Lab notebook: a minibinder for a histidine-containing phosphotransfer protein

The target is a histidine-containing phosphotransfer protein from Quercus, and the sequence shown may be one domain of it. The binder is a minibinder of 83 residues.

Target sequence: MAGSSLQQQIASMRQSFFDEGLLNEQFIELEKLEDASDPSFVKDFLNVFLPESLKNFIGIEESLLHLKADEPLSITELEKFLRKLKGNCLGIGATKVIIEVEKMRQCLEAGDIEGTKTRFPTMKQEYNILKNKLDAYFELLPHIEPGQSSNPPSKGSTSSGE
Starting design: MSEKEKKLEIVKKALNIMKEDGDDDDEDAKNGIEFLEELIKMIEEVDYSDEMLDMMIRFMIKLLIKDDPVRELIKELMELIKQ

Here is the predicted structure of the unmutated complex.
């Protein structure tokens, strides 16, 4: 039979990540890690990535409200969240967000506070596009427990059957 | 030494073994090594949550070649991740 409507939606959304350049081949490497012992690895990774990247993105937004050239702690705080968001994105291959984060970091390192703020709308746009698609993709992905249908983790019930 | 420091030290040792044993003509292995190098740098510079760190290490473990030189280090790292 042709794939289900759900599988067609998953495949179409997956392809759009690559067609739009939102994810690179690092994401394919992530997918290759799914096997019988870890059949939902991509979903598990996204389950950690999505709330963590959102927390760091909000940290960037809030840090920008208090960013001042003569307040080194405000610069350090923003740099911290920019690094954290980049780290989150590295694992899934979100190169467009990484590029915009790096452009902001370069401005910040040069002391260009206004340049940093001017770059943020573009980074925000790329992050929101990615997040909205990944949220939808995450909800479509099935969750499959390792060994759930064949051999439960406890061997006692199998052994006691004798 | 913290659990994070122990995990990172093991990953660094495994990566160095892979780089010394790597085939320069294997593009996939070369790209994997470069990714792991960048990832280690980011882990050292970024304060990942415990959950995110463990996911990134699981990613690294699966990217490491299942070679005899790194097999014992991988077993040790998996024990740390499982708690």
């Amino acid at each position: 039979m042709a794939g289900s409507s759900l599988q067609q939606q998953i495949a179409s959304m997956r392809q759009s990540f690559f067609d739009e350049g939102l994810l690179n081949e690092q994401f394919i490497e992530l997918e290759k890690l799914e096997d019988a012992s870890d059949p939902s690895f991509v979903k598990d990774f996204l389950n950690v990535f999505l709330p963590e990247s959102l927390k760091n993105f909000i940290g960037i937004e809030e840090s920008l409200l208090h960013l001042k050239a003569d307040e080194p702690l405000s610069i350090t705080e923003l740099e911290k969240f920019l690094r954290k968001l980049k780290g989150n994105c590295l694992g899934i291959g979100a190169t467009k967000v990484i590029i915009e984060v790096e452009k902001m970091r370069q401005c910040l390192e040069a002391g260009d506070i206004e340049g940093t703020k001017t770059r943020f709308p573009t980074m925000k746009q790329e992050y929101n596009i990615l997040k909205n698609k990944l949220d939808a993709y995450f909800e479509l992905l099935p969750h499959i427990e390792p060994g759930q249908s064949s051999n439960p983790p406890s061997k006692g019930s199998t052994s006691s059957g004798e | 030494m913290s659990e994070k420091e122990k995990k990172l030290e093991i990953v660094k040792k495994a990566l160095n073994i892979m780089k010394e044993d790597g085939d320069d003509d294997d593009e996939d292995a070369k790209n994997g090594i470069e990714f792991l190098e960048e990832l280690i740098k980011m882990i050292e510079e970024v304060d990942y949550s415990d959950e995110m760190l463990d996911m990134m290490i699981r990613f690294m473990i699966k990217l490491l070649i299942k070679d005899d030189p790194v097999r014992e280090l991988i077993k040790e790292l998996m024990e740390l991740i499982k708690q």

Every structure and every outcome in these notes is one prediction model's opinion of the interface; nothing here is measured at the bench.

1. The first mutant carries two edits on helix 3 of the binder, E51Q and K62S. In the starting design, which is the best design so far, E51 sits close to the target's E52, acid near acid. K62 forms a salt bridge with the target's D35 and lies against L33 and D38. Predicted affinity flag for E51Q with K62S: flat. The best design so far stays as it is. In the model Q51 now rests on V48 and S62 keeps only L33. Elsewhere the binder's E45 gains a salt bridge with R83, while Y48 loses its hydrogen bond to the backbone of G87. Easing the acid-acid clash may offset the lost lysine charge, though the pair cannot show this.

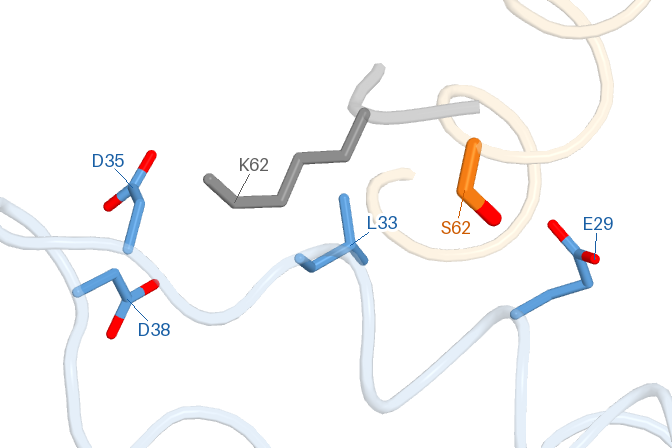
Close-up of K62S, with the old side chain in gray, the new one in orange and the target's E29, L33, D35 and D38 in blue. Throughout, dashed lines are the polar contacts of just the one model drawn; the text follows the consensus of the predictions, so the two can differ.

2. This mutant pairs Y48E, in the loop between helices 2 and 3, with K62L on helix 3. Y48 lies on the target's G87 and hydrogen-bonds to its backbone; K62 has its salt bridge with D35 and its contacts with L33 and D38. Under Y48E with K62L, interaction with the target is predicted to be disfavoured, and the mutant is set aside. The model does not settle on a reliable placement, so there are no new contacts to read. Leucine cannot pair with the acids D35 and D38, which may contribute, but the loss cannot be split between the two edits.

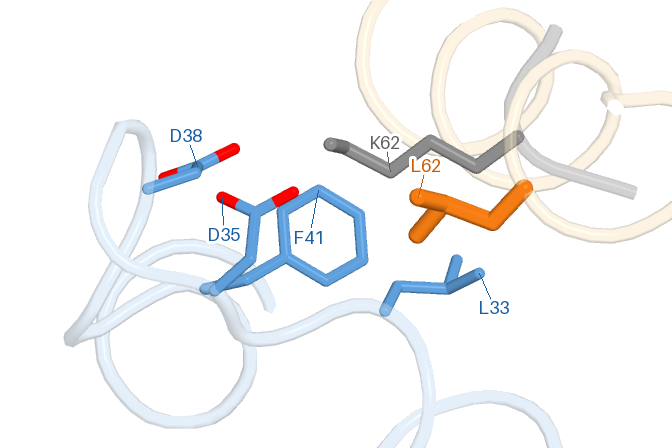
Close-up of K62L, laid onto the earlier design's pose, with the target's L33, D35, D38 and F41.

3. A single edit, E51F, returns to the start of helix 3. E51 is the acid that sits near the target's own acid, E52. As far as binding the target goes, E51F is predicted to be detrimental, so the starting design remains the best design so far. No dependable pose comes out of the model for F51. The edit does remove the like charge, so charge alone does not account for the result; a likelier reason is that a bulky aromatic ring is poorly suited to a spot beside a charged residue.

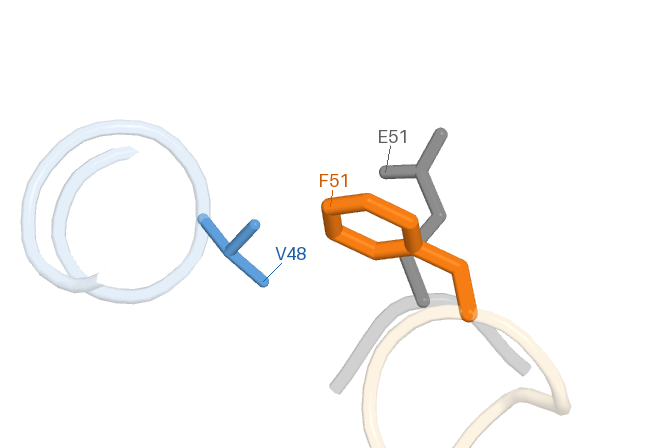
Close-up of E51F, laid onto the earlier design's pose, with the target's V48.

4. Positions 48 and 62 change together again, this time as Y48H and K62E. The old residues are the same as before: Y48 on G87 in the loop, K62 on helix 3 next to L33, D35 and D38. With Y48H and K62E, the affinity of the binder for the target is predicted to fall, and neither edit is carried forward. The interface is not modelled with confidence. The glutamate would put a negative charge beside two aspartates, and that repulsion is a reasonable suspect, although the histidine may share the blame.

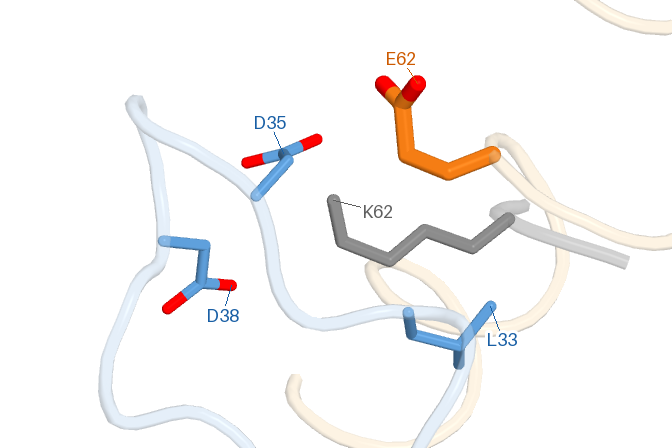
Close-up of K62E, laid onto the earlier design's pose, with the target's L33, D35 and D38.

5. The edit is D47W, in the loop. D47 makes only marginal contact with the target's K84. Under D47W, predicted affinity for the target holds steady, and the best design so far is unchanged. The tryptophan finds plenty to touch, lying against K80, R83 and K84, and E45 gains a salt bridge with R83. In exchange, M42 loses L90 and V46 loses both R83 and K84. The new contacts probably just replace the old ones, so a larger side chain brings no net gain.

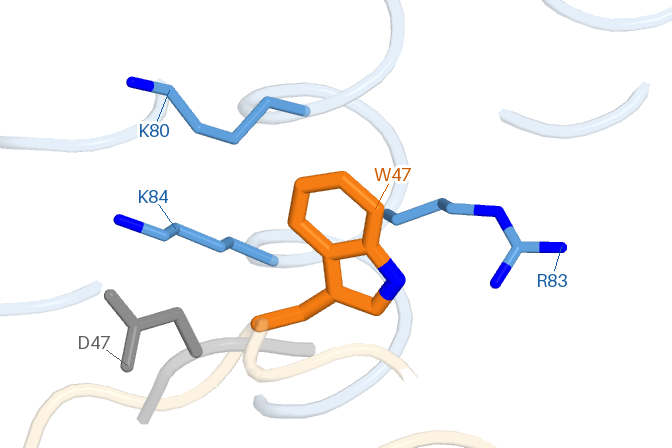
Close-up of D47W with the target's K80, R83 and K84.

6. This mutant has E45Q, at the end of helix 2, and S49Y, in the loop. The backbone of E45 hydrogen-bonds to the target's R83, and S49 hydrogen-bonds to E52. The thing to know about E45Q with S49Y is that the pair is predicted to weaken the interaction with the target; both edits are dropped. Again the model gives no trustworthy placement. Tyrosine is much larger than serine and may not fit where the small side chain met E52, but the glutamine changes at the same time, so this stays a guess.

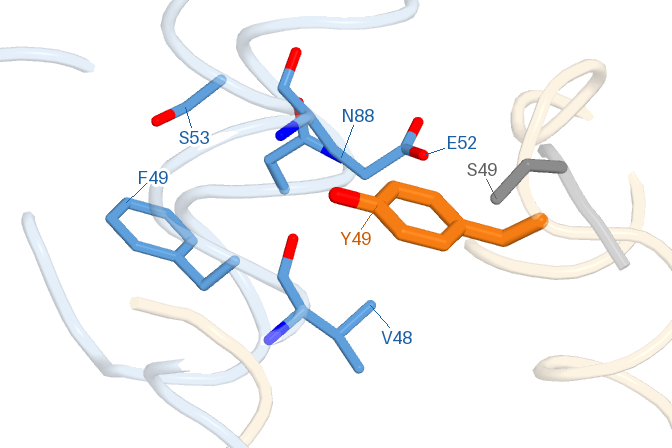
Close-up of S49Y, laid onto the earlier design's pose, with the target's V48, F49, E52, S53 and N88.

7. R58L is a lone edit in the middle of helix 3. R58 forms a salt bridge with the target's D38 and lies along F41. Predicted affinity flag for R58L: flat, with the best design so far kept as it is. L58 still rests on F41 but gives up the charge pair, and E51 picks up a contact with V48. In this version of the binder, the greasy contact with F41 may make up for the missing salt bridge.

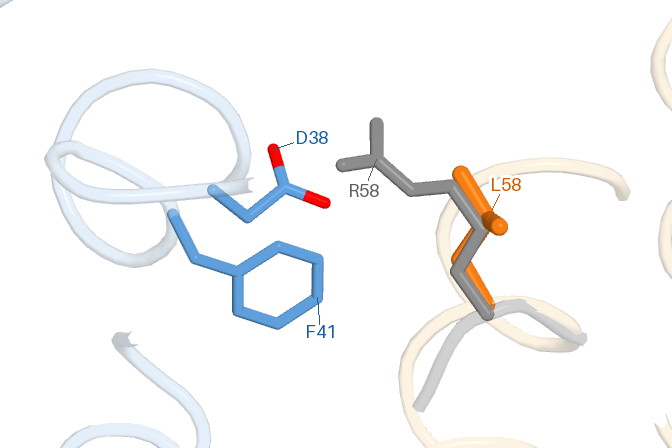
Close-up of R58L with the target's D38 and F41.

8. K62S now appears alone, without the change at position 51. K62 still has its salt bridge with D35 and its contacts with L33 and D38. Under K62S, interaction with the target is predicted to be unaffected, and the lysine stays. S62 only grazes E29 and L33, while E51 gains V48. Serine is small and neutral, so it loses the attraction to the aspartates without adding repulsion or bulk, which may be why this background tolerates it.

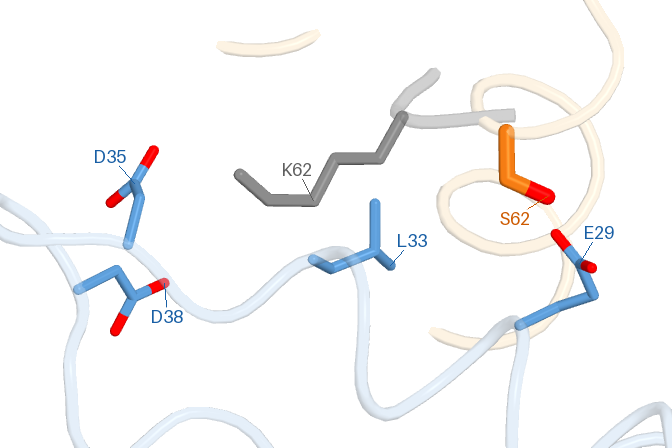
Close-up of K62S with the target's E29, L33, D35 and D38.

9. Two edits shrink the greasy face of helix 2: F35V and L39A. F35 rests on the target's Q26 and L90, and L39 also rests on L90. As far as binding the target goes, F35V with L39A is predicted to be neutral, and the larger residues remain. Neither V35 nor A39 holds a lasting contact with the target; E51 gains V48, and M56 loses F45. The contacts do not explain why so much lost packing costs so little.

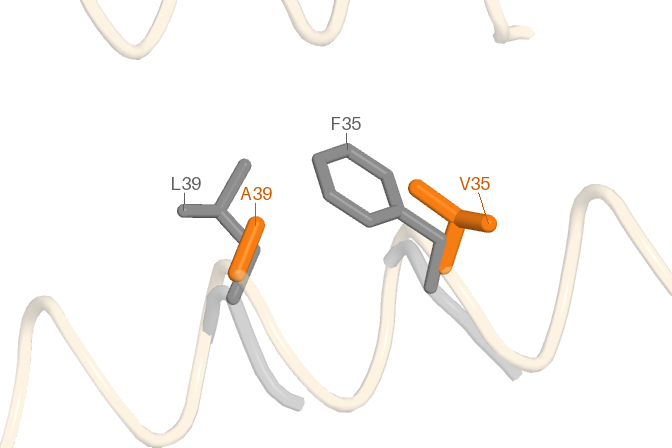
Close-up of F35V and L39A, with the old binder laid onto the new pose and no target residue close enough to be drawn.

10. This mutant joins M42I on helix 2 with K66R on helix 3. M42 touches the target's G87 and L90; K66 has no lasting contact. With M42I and K66R, the affinity of the binder for the target is predicted to rise by a large margin. This mutant becomes the best design so far. I42 keeps G87 but not L90, and R66 forms a salt bridge with E29. Elsewhere, E38 pairs with K86, E45 pairs with R83, and Y48 moves its hydrogen bond from the backbone of G87 to that of K84. The added pairs of opposite charge are a likely source of the gain, but the two edits are not separated.

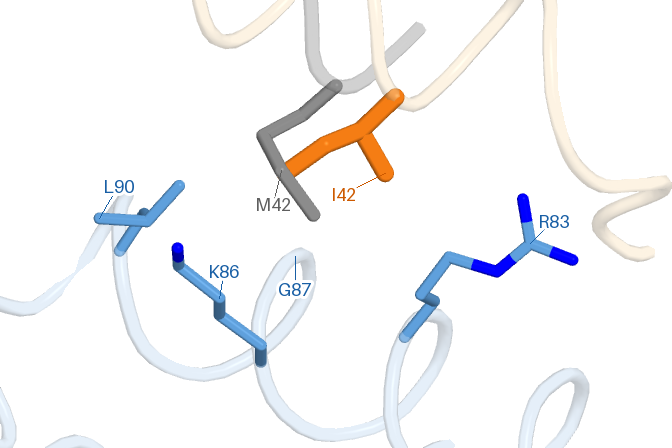
Close-up of M42I with the target's R83, K86, G87 and L90.

11. R58P goes into the new best design. Here R58 forms salt bridges with two target acids, D38 and D44, and lies against F41. Under R58P, predicted affinity for the target goes down, and steeply; the arginine stays. P58 has no lasting contact, and K62 loses its hydrogen bond to the backbone of L33. Proline removes the charge and also tends to disrupt a helix, so both effects may be at work.

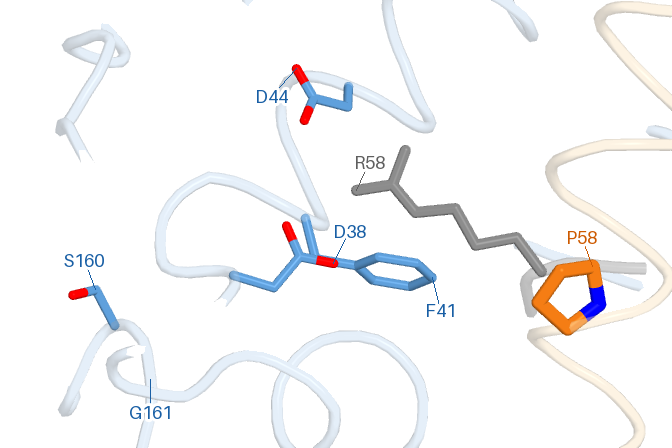
Close-up of R58P with the target's D38, F41, D44, S160 and G161.

12. R58P comes back with a partner, E38S on helix 2. E38 pairs with the target's K86 and touches L90, while R58 holds D38, D44 and F41. The thing to know about E38S with R58P is that the pair is predicted to weaken the interaction with the target greatly, and the best design so far stands. The model offers no reliable pose. R58P already brings a large predicted loss by itself, so this mutant says little about E38S.

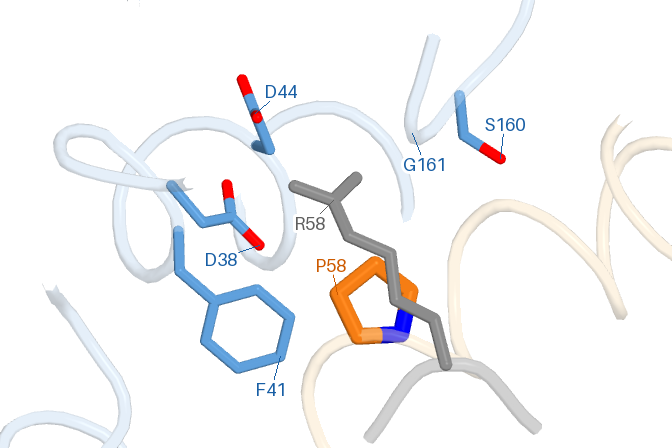
Close-up of R58P, laid onto the earlier design's pose, with the target's D38, F41, D44, S160 and G161.

13. Position 58 changes once more, alone, as R58Y. The arginine's contacts are the same: salt bridges with the target's D38 and D44, and packing on F41. Predicted affinity flag for R58Y: down, by a wide margin, so the edit is not kept. Y58 hydrogen-bonds to D38 and still lies on F41, while K62 loses its contact with F41. Tyrosine is neutral, and a hydrogen bond to one acid probably does not replace a positive charge shared between two.

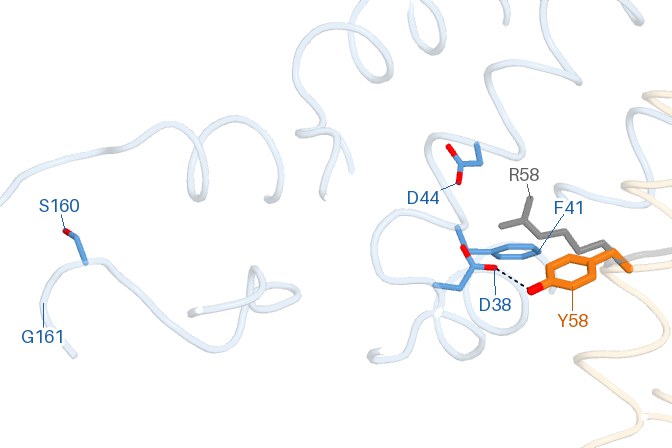
Close-up of R58Y with the target's D38, F41, D44, S160 and G161.

14. Two positive residues on helix 3 become neutral: K62L and R66Q. K62 now pairs with the target's D38, hydrogen-bonds to the backbone of L33 and touches L33 and F41; R66 pairs with E29. Under K62L with R66Q, interaction with the target is predicted to be strongly disfavoured, and both residues are retained. No confident arrangement emerges. Removing two positive charges that face acids is the likely problem, with no way to tell which counts more.

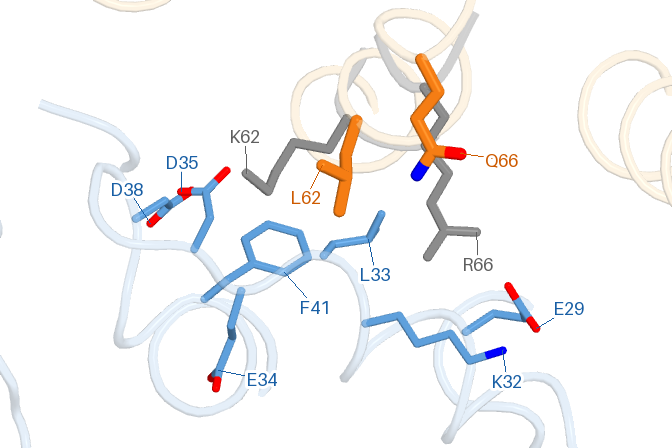
Close-up of K62L and R66Q, laid onto the earlier design's pose, with the target's E29, K32, L33, E34, D35, D38 and F41.

15. The edit is E45T, at the end of helix 2. E45 forms a salt bridge with the target's R83 in the best design so far. As far as binding the target goes, E45T is predicted to be beneficial, a plain gain, and this mutant becomes the best design so far. T45 hydrogen-bonds to R83 in place of the salt bridge. The contacts alone do not say why this is better; they show only that a small polar side chain can still engage the arginine.

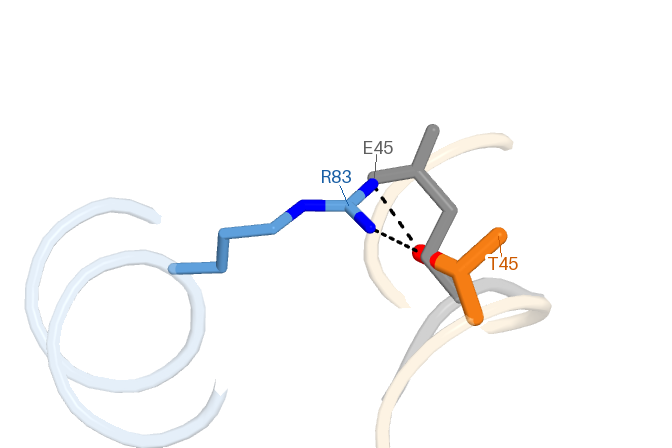
Close-up of E45T with the target's R83.

16. Helix 2 takes F35W and E38M. F35 rests on the target's Q26 and L90; E38 pairs with K86 and touches L90. With F35W and E38M, the affinity of the binder for the target is predicted to fall sharply, and neither is adopted. W35 and M38 both make only slight contact, L39 loses L90, and I42 loses G87. Methionine cannot pair with K86, and the larger ring at 35 may disturb its neighbours; the two effects are not separated.

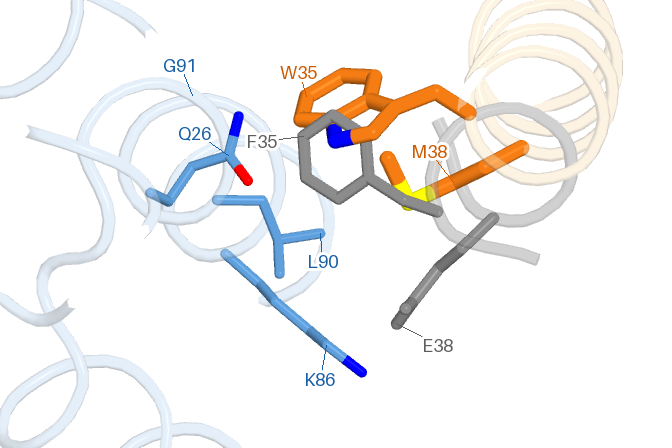
Close-up of F35W and E38M with the target's Q26, K86, L90 and G91.

17. Two methionines go in together, T45M and R58M. T45 hydrogen-bonds to the target's R83, and R58 pairs with D38 and D44 while lying on F41. Under T45M with R58M, predicted affinity for the target goes down a long way, and the best design so far is untouched. M45 rests on R83 and M58 on F41, so contact survives, but the polar and charged links are gone. That loss is the probable reason, shared between the edits in unknown proportion.

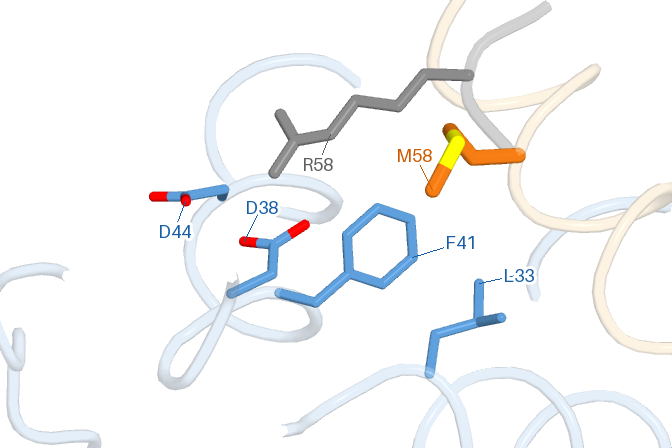
Close-up of R58M with the target's L33, D38, F41 and D44.

18. The last mutant has Y48R in the loop and R66E on helix 3. Y48 lies on the target's K84 and hydrogen-bonds to its backbone. R66 pairs with E29 and touches K32 and L33, with K32 a nearby like charge. The thing to know about Y48R with R66E is that the pair is predicted to weaken the interaction with the target severely, and it is rejected. The model finds no dependable pose. Each edit would set like charges near each other, arginine by K84 and glutamate by E29, which may explain the drop.

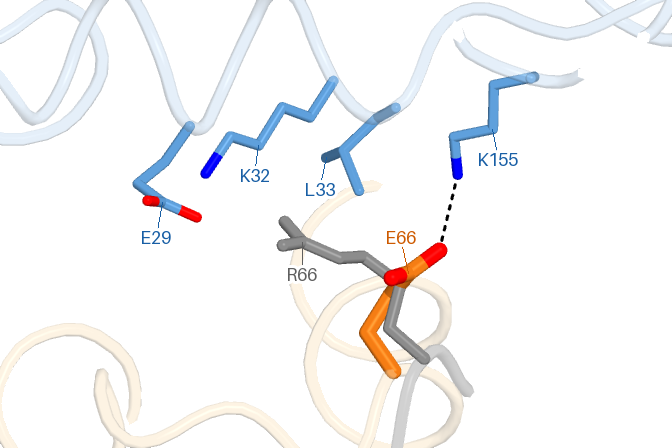
Close-up of R66E with the target's E29, K32, L33 and K155.

The overall best is therefore the mutant from paragraph 15, which differs from the start by M42I, E45T and K66R and is predicted to bind far better than it.

Final design: MSEKEKKLEIVKKALNIMKEDGDDDDEDAKNGIEFLEELIKIIETVDYSDEMLDMMIRFMIKLLIRDDPVRELIKELMELIKQ

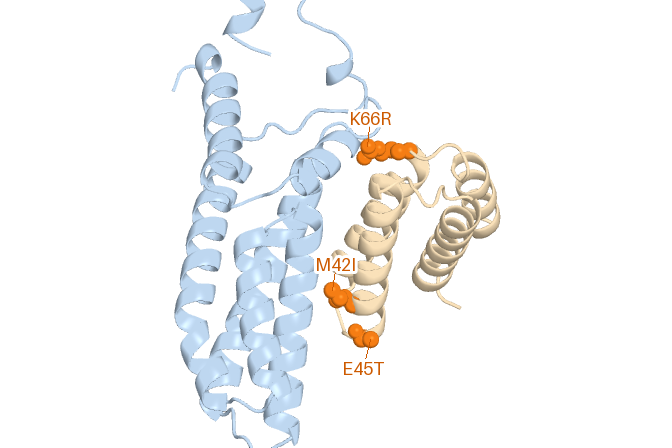
The whole final complex, with the target in pale blue, the binder in pale orange and the side chains that differ from the start as orange spheres.

What this target wants, as far as the predictions go, is a greasy core with matched charges around it. On helix 3 of the binder, M52, M55, M56 and F59 cover target residues such as F41, F45, V48 and G91. They are never edited, so their importance is read from contacts alone. Around them the target shows acids, and the predictions favor positive side chains there: arginine at 58, facing D38 and D44, and arginine at 66, facing E29. The case at 58 is the stronger, since proline and tyrosine each fail alone in the improved design, although leucine is tolerated in the starting one. At 62, lysine is the safe choice; serine passes in the starting design, while leucine and glutamate appear only in losing pairs.

Helix 2 meets a basic stretch of the target. Glutamate at 38 suits K86, though its replacements are tested only in company. Threonine at 45 suits R83 and is the one gain that belongs to a single edit. Isoleucine at 42 arrives with arginine at 66, so its own value is unknown. Phenylalanine at 35 and leucine at 39 touch L90, yet trimming both costs little in the starting design. In the loop, tyrosine at 48 and serine at 49 are best left alone, on evidence from paired edits only. The things to avoid are proline within helix 3, a bulky aromatic at 51, and negative charge facing the target's acids.